# Nanobody mutants against a bacterial DUF4326 domain-containing protein

Target, a bacterial DUF4326 domain-containing protein: MTPQRIQRKRTKGWRMPPNTVSVTRPGKWGNPFTGVAAAANFKTWLAGNPVLNIHAGRPPSAEAIRAELAGKNLACWCKVGEPCHGDVLLEVANS

Starting nanobody, numbered sequentially rather than by an antibody scheme: QVQLVESGGGLVQPGRSLRLSCAASGYDIEDDNAAWYRQAPGKQRELVASIDNNGSTDYADSVKGRFTISRDNGKNTVYLQMNSLKPEDTAVYYCNVEDPDYWGQGTQVTVSS

Modelled complex:
Amino acid sequence: MTPQRIQRKRTKGWRMPPNTVSVTRPGKWGNPFTGVAAAANFKTWLAGNPVLNIHAGRPPSAEAIRAELAGKNLACWCKVGEPCHGDVLLEVANS
Amino acid sequence: QVQLVESGGGLVQPGRSLRLSCAASGYDIEDDNAAWYRQAPGKQRELVASIDNNGSTDYADSVKGRFTISRDNGKNTVYLQMNSLKPEDTAVYYCNVEDPDYWGQGTQVTVSS
């Protein structure tokens, strides 16, 4: 019942679980930041940061995140235990 | 090996409509997010519209109300319906799925009197 962060796979036979949104690019919830600090930059950007807004545009509001993602699993390519913007979205959506 | 083939571009007068198609092969795209981008000469490629694995859509402000992204997972295809076309919509249109490395070759759209 608790929404989870799901690791996507390209292995044969793998399918997206029900009640799951892919939060990868090119989708609406993709992380506009790359590199080793991508998840940290995503978190700072959501909290408000004028410098990051120049490069990524304005972040979605917490209200929008809750409205669209609350109660849903969030899928991305990151391995379990790796820093991931999907974990940031999961926390915001369900807080 | 994933292949994406765009089609449906052409030369049209302002105010007319075009429907772009992006047919995928070698991979089922039903679990993937998909998008249309465009690139005009001398400009950077820009996101036009996206559709997620559940069918939820998002649009660039410049095309809201005129363009509609859709998908038919049974045909493994993504569409872009472009209504009320303007000269500013002139560009090569590219489709993209989930991984930035999966792009089509592009289809030219030219809007001119």
């Amino acid at each position: 019942m608790t929404p989870q962060r799901i690791q996507r796979k390209r292995t044969k036979g793998w399918r997206m679980p029900p009640n799951t949104v892919s939060v990868t690019r090119p989708g609406k919830w993709g992380n506009p930041f790359t590199g080793v600090a991508a998840a940290a930059n995503f978190k700072t950007w959501l909290a408000g940061n004028p410098v990051l807004n120049i490069h990524a545009g304005r972040p979605p509001s917490a209200e929008a995140i809750r409205a669209e993602l609350a109660g849903k699993n969030l899928a991305c390519w990151c391995k379990v235990g790796e820093p991931c913007h999907g974990d940031v979205l999961l926390e915001v959506a369900n807080s | 090996q994933v292949q994406l083939v765009e089609s449906g571009g052409g030369l049209v007068q302002p105010g007319r409509s075009l429907r772009l198609s992006c047919a995928a092969s070698g991979y089922d795209i039903e679990d993937d997010n998909a998008a249309w981008y465009r690139q005009a000469p001398g400009k950077q490629r820009e996101l036009v519209a996206s559709i997620d694995n559940n069918g939820s859509t998002d649009y660039a402000d410049s095309v809201k109300g005129r363009f509609t992204i859709s998908r038919d997972n049974g045909k493994n295809t993504v569409y872009l319906q472009m209504n009320s076309l303007k000269p500013e919509d002139t560009a090569v249109y590219y489709c993209n799925v989930e991984d930035p490395d999966y792009w089509g070759q592009g289809t030219q759209v030219t809007v001119s009197s």

All structures and binding outcomes here were predicted by computer, not measured.

## Asp31Glu

Asp31 in CDR1 formed a salt bridge with target Arg15, lay against Met16, and hydrogen-bonded to the backbones of Arg8 and Met16. The calculation disfavored glutamate here. Glu31 kept the Arg15 and Met16 contacts but lost the Arg8 bond, perhaps because its extra length shifted the loop.

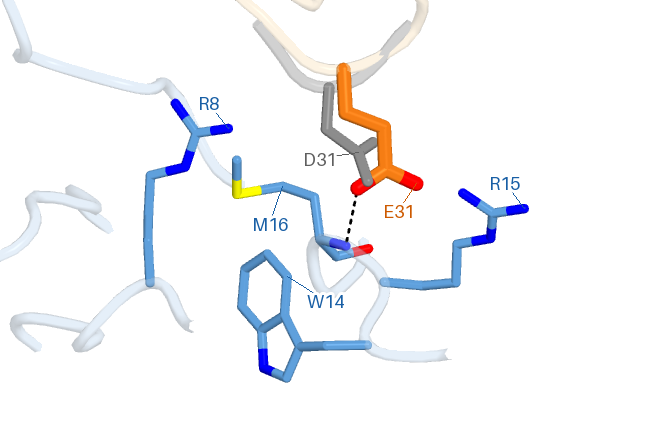
Asp31Glu beside target Arg8, Arg15 and Met16, with the old side chain gray, the new one orange and target residues blue. Dashes in these pictures mark polar contacts in a single prediction; the discussion ignores those that don't recur across predictions.

## Asn33Val

Asn33 in CDR1 hydrogen-bonded to the backbones of target Ser22 and Thr24 and rested against Pro26 and Gly27. The valine mutant ranked worse. It still met Pro26 and Gly27, but a hydrocarbon side chain cannot make hydrogen bonds, and their loss was the likely cost.

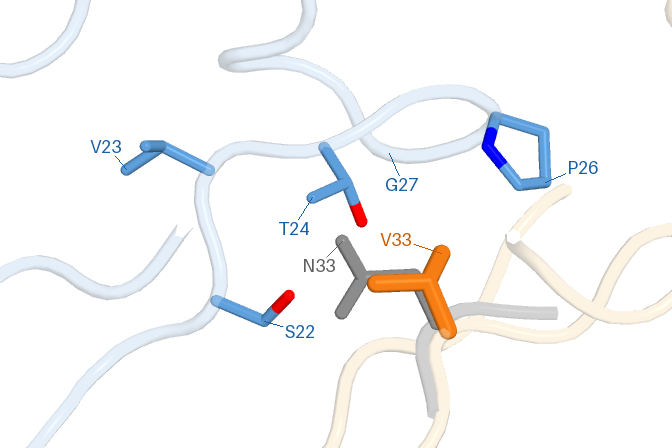
Asn33Val with target Ser22, Thr24, Pro26 and Gly27.

## Asn53Thr

Asn53 in CDR2 hydrogen-bonded to the backbone of the target strand at Thr20 and Ser22. Threonine was predicted to diminish binding sharply. No reliable bound arrangement emerged; a shorter, branched side chain may have been unable to reach that backbone.

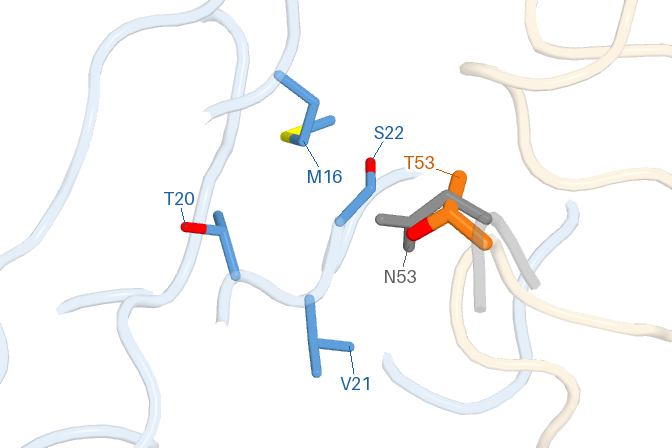
Asn53Thr near target Thr20, Val21 and Ser22.

## Ala35Thr

Ala35 in CDR1 sat against target Pro26. The threonine mutant was far inferior by the score. Its complex could not be modelled with confidence, though one possibility is that the proline left room for little more than a methyl group.

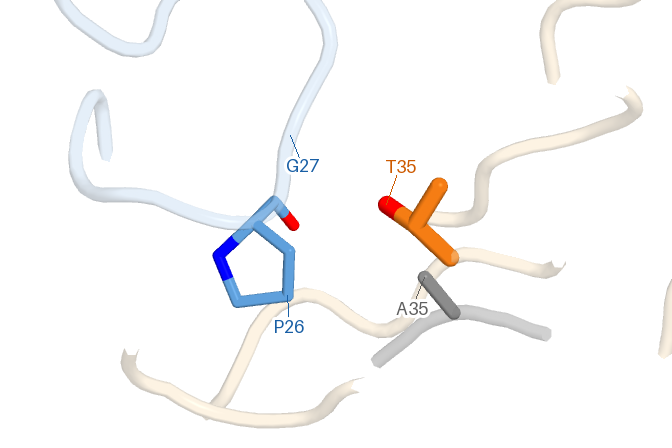
Ala35Thr next to target Pro26 and Gly27.

## Ser50Phe

Ser50 in CDR2 only grazed target Pro26 and Lys28. Phenylalanine was predicted to be harmful. Its ring lay against Pro26 and Gly27 while the binder's Asn33 lost touch with Gly27, suggesting that the added bulk displaced an existing contact.

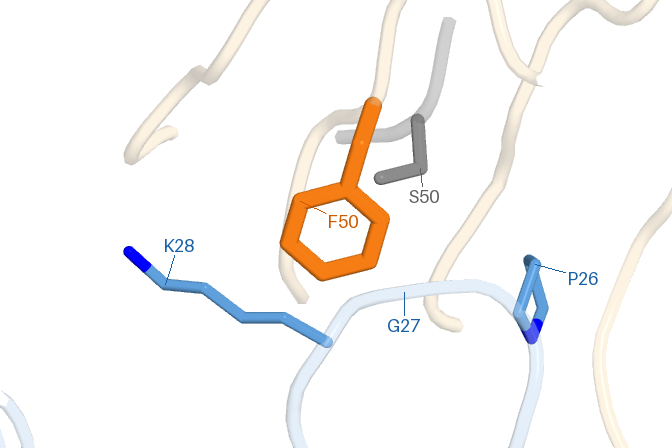
Ser50Phe facing target Pro26, Gly27 and Lys28.

## Asn96Thr

Asn96 in CDR3 leaned on target Pro26. Threonine was predicted to be harmless, without offering a gain. It made the same contact, so the amide was apparently dispensable. The starting design remained the running best.

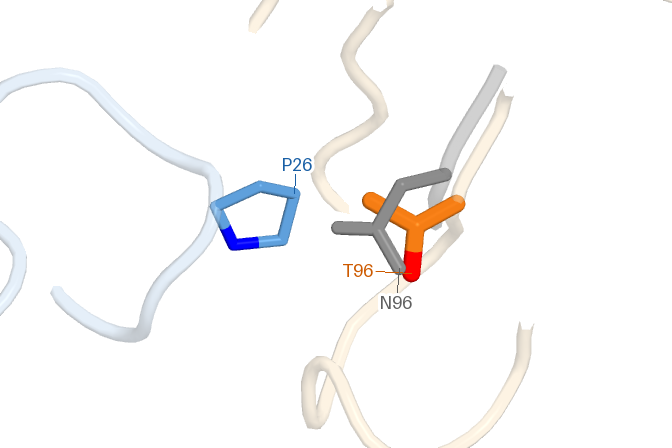
Asn96Thr beside target Pro26.

## Asn53His

This mutation returned to CDR2's Asn53 and its hydrogen bonds with the target backbone at Thr20 and Ser22. Histidine ranked worse. It preserved those bonds and added contact with Met16 and Ser22, but the binder's Asp58 came away from target Lys28. The ring may have fitted only by shifting CDR2.

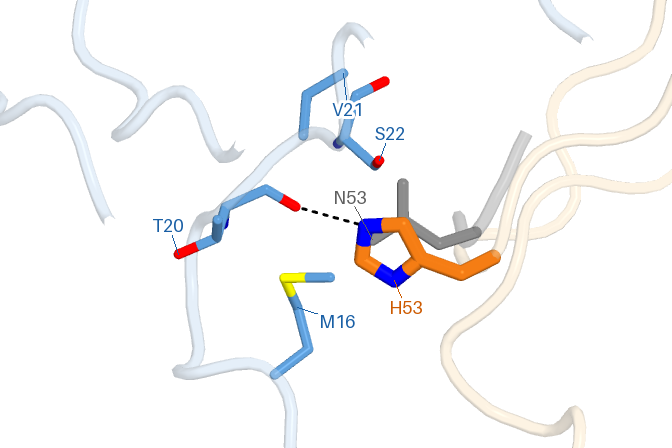
Asn53His among target Met16, Thr20, Val21 and Ser22.

## Asp99Tyr

Asp99 in CDR3 had only marginal contact with target Arg10 and Arg25. Tyrosine was predicted to boost binding, and this mutant became the running best. Tyr99 settled against Arg10 and Trp77, and the binder's Asn33 gained a hydrogen bond to target Ser22. A broad aromatic ring probably covered this surface better than a short carboxylate.

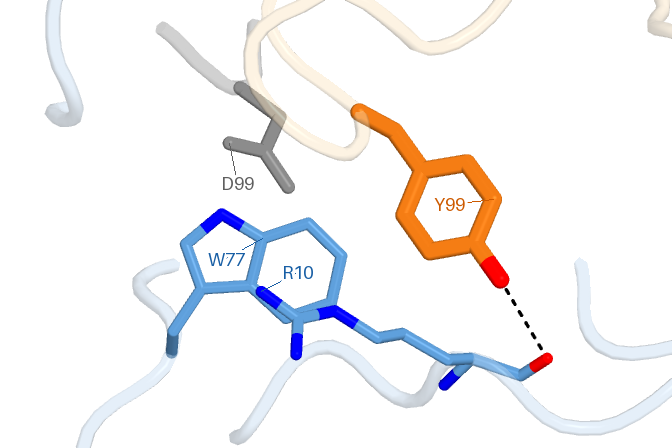
Asp99Tyr with target Arg10 and Trp77, the old binder superimposed on the new pose.

## Tyr27Trp

Tyr27 in CDR1 brushed target Arg8. With tryptophan, the ranking was essentially unchanged. Trp27 reached Arg10 and the binder's Glu98 gained contact with Arg8, but these additions evidently counted for little, and the mutation was not kept.

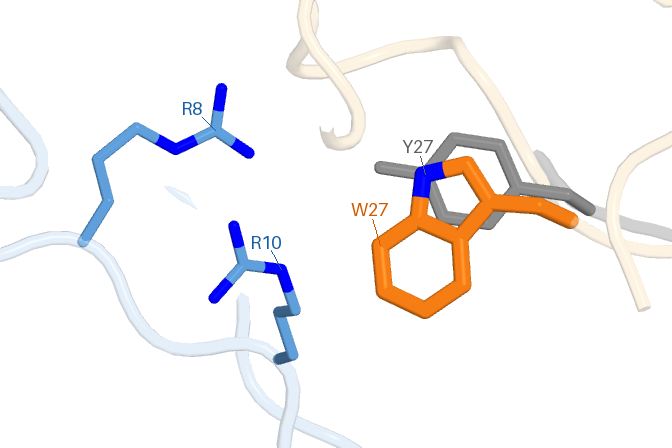
Tyr27Trp near target Arg8 and Arg10.

## Ser56Thr

Ser56 in CDR2 made glancing contact with Glu68 on a target helix. The threonine mutant was disfavored by the calculation. Thr56 had no consistent partner on the target, and losing so faint a contact does not readily explain the result.

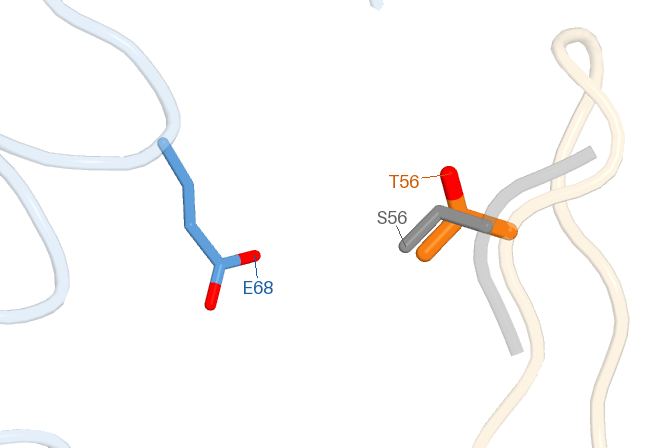
Ser56Thr and target Glu68.

## Asp32Ala and Asn54Ile

Asp32 in CDR1 formed a salt bridge with target Arg8, and Asn54 in CDR2 hydrogen-bonded to the Thr20 backbone. The double mutant ranked far better and became the running best.

Ala32 scarcely reached Arg8, while Ile54 rested on Val21. The binder's Asn53 drew against Val21 and Ser22, and Ser50 gained a hydrogen bond to the Pro26 backbone. In CDR3, Glu98 lost its bonds to target Ser22 and Trp77, and Tyr99 left Arg10. Closer nonpolar contact along the strand may have outweighed these losses, but neither mutation was tested alone.

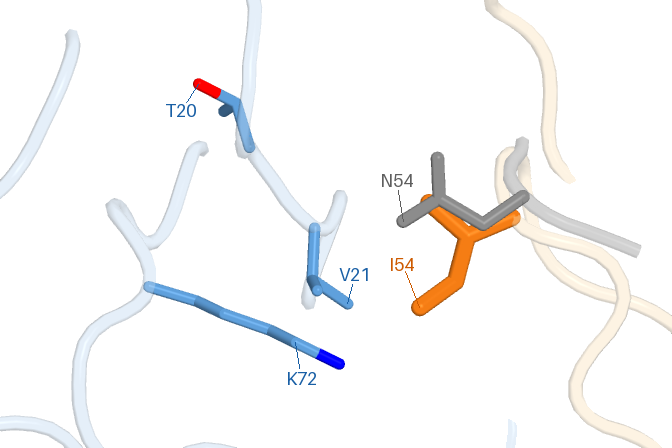
Asn54Ile with target Thr20, Val21 and Lys72.

## Glu30Arg

Glu30 in CDR1 formed a salt bridge with target Arg15. The arginine mutant was superior by the score and took over as the running best. Arg30 put a positive charge close to Arg15, which would ordinarily repel it, so the contacts do not explain the gain.

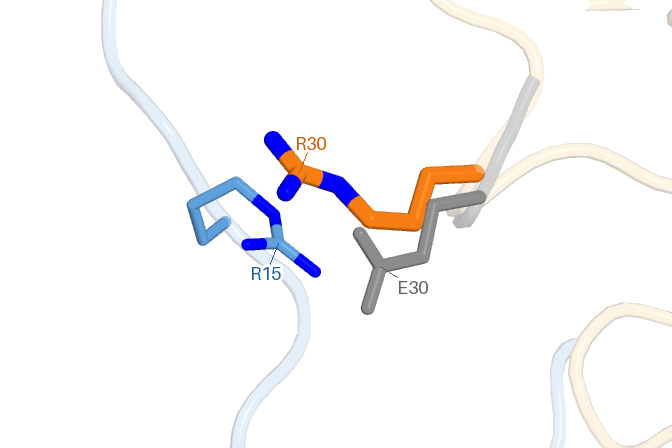
Glu30Arg beside target Arg15.

## Asp31Glu and Asp58Glu

Asp31 in CDR1 engaged target Arg8, Arg15 and Met16, while Asp58 in CDR2 lay against Lys28. Lengthening both was predicted to diminish binding. Glu58 kept its contact, and Glu31 kept the Arg15 salt bridge but again lost the Arg8 backbone bond. That echoed the single Asp31Glu mutant, leaving the effect of Glu58 unresolved.

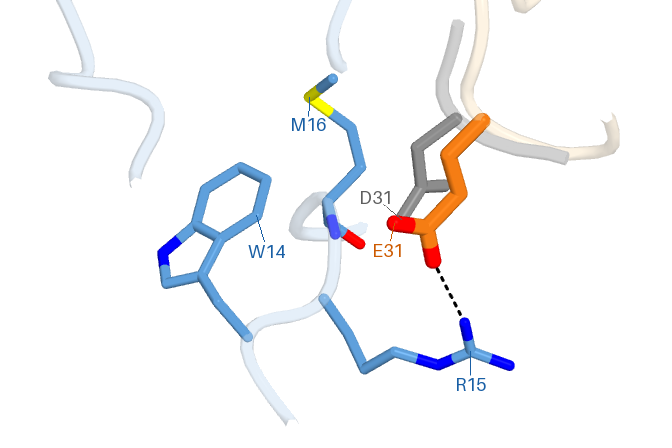
Asp31Glu near target Trp14, Arg15 and Met16.

## Ser50Leu and Tyr99Glu

Ser50 in CDR2 skimmed target Pro26, Gly27 and Lys28. Tyr99 in CDR3 by now lay against Arg25 and Pro26, with a hydrogen bond between its backbone and that of Arg25. The pair ranked worse. Glu99 retained those contacts and added a salt bridge to Arg25, while Leu50 met Gly27 and Lys28, and the binder's Asp58 lost Lys28. Crowding at position 50 would fit the phenylalanine result, though removing the tyrosine ring may also have mattered.

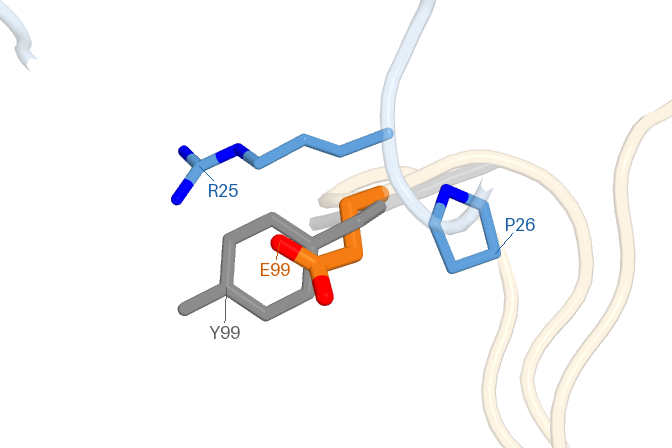
Tyr99Glu with target Arg25 and Pro26.

## Arg30Asn and Asn53Ser

Arg30 in CDR1 sat near target Arg15, and Asn53 in CDR2 both hydrogen-bonded to and lay along the Thr20–Ser22 strand. The calculation strongly disfavored this pair and yielded no trustworthy complex. Serine may have been too short, as suspected for threonine, but a contribution from Asn30 could not be excluded.

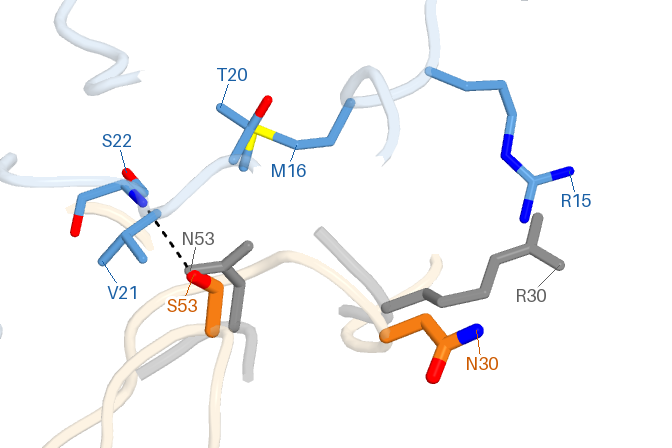
Asn53Ser and Arg30Asn with target Arg15, Met16, Thr20, Val21 and Ser22.

## Ala34Arg

Ala34 in CDR1 was only just in contact with target Pro26. Arginine was predicted to be very harmful. Arg34 gained no partner, and although a few contacts formed elsewhere, the binder's Tyr99 lost Arg25 and Asn33 lost Gly27. This position usually faces into the nanobody core, so a long, charged side chain may have distorted the neighboring loops.

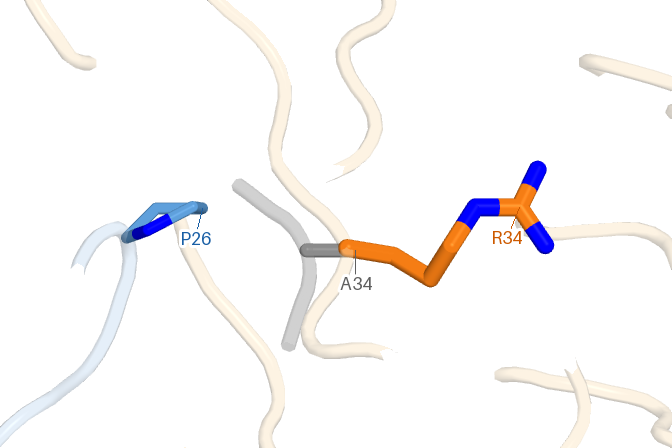
Ala34Arg near target Pro26.

## The overall best

The best design carried Glu30Arg, Asp32Ala, Asn54Ile and Asp99Tyr. It ranked far better than the start, and its interface was predicted with confidence.

Final nanobody: QVQLVESGGGLVQPGRSLRLSCAASGYDIRDANAAWYRQAPGKQRELVASIDNIGSTDYADSVKGRFTISRDNGKNTVYLQMNSLKPEDTAVYYCNVEYPDYWGQGTQVTVSS

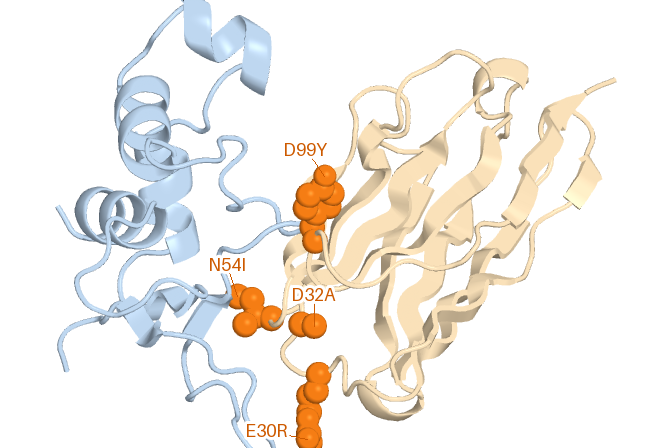
The final complex, with the target pale blue, the binder pale orange and side chains that differ from the start as orange spheres.

## What the predictions favored

The modelled interface centered on the target's Thr20–Ser22 strand and the loop running through Pro26. The predictions favored asparagine at binder positions 33 and 53 to hydrogen-bond with the exposed backbone there. They also favored tyrosine at 99, which ended against Arg25 and Pro26, and isoleucine at 54 against Val21, though only as tested together with Ala32.

Acidic binder residues met the target's arginines: Asp31 with Arg15, Glu98 with Arg8 and Asp101 with Arg10. Aspartate suited position 31 better than glutamate. More salt bridges were not automatically helpful, however, since the best design gave up those at 30 and 32 and, for unclear reasons, did better with Arg30.

Around target Pro26, the predictions favored keeping Ala34, Ala35 and Ser50 small, while Thr96 and, farther away, Trp27 were tolerated. The changes to avoid were added bulk at those small positions, threonine at 56, and replacement of Asn33 or Asn53.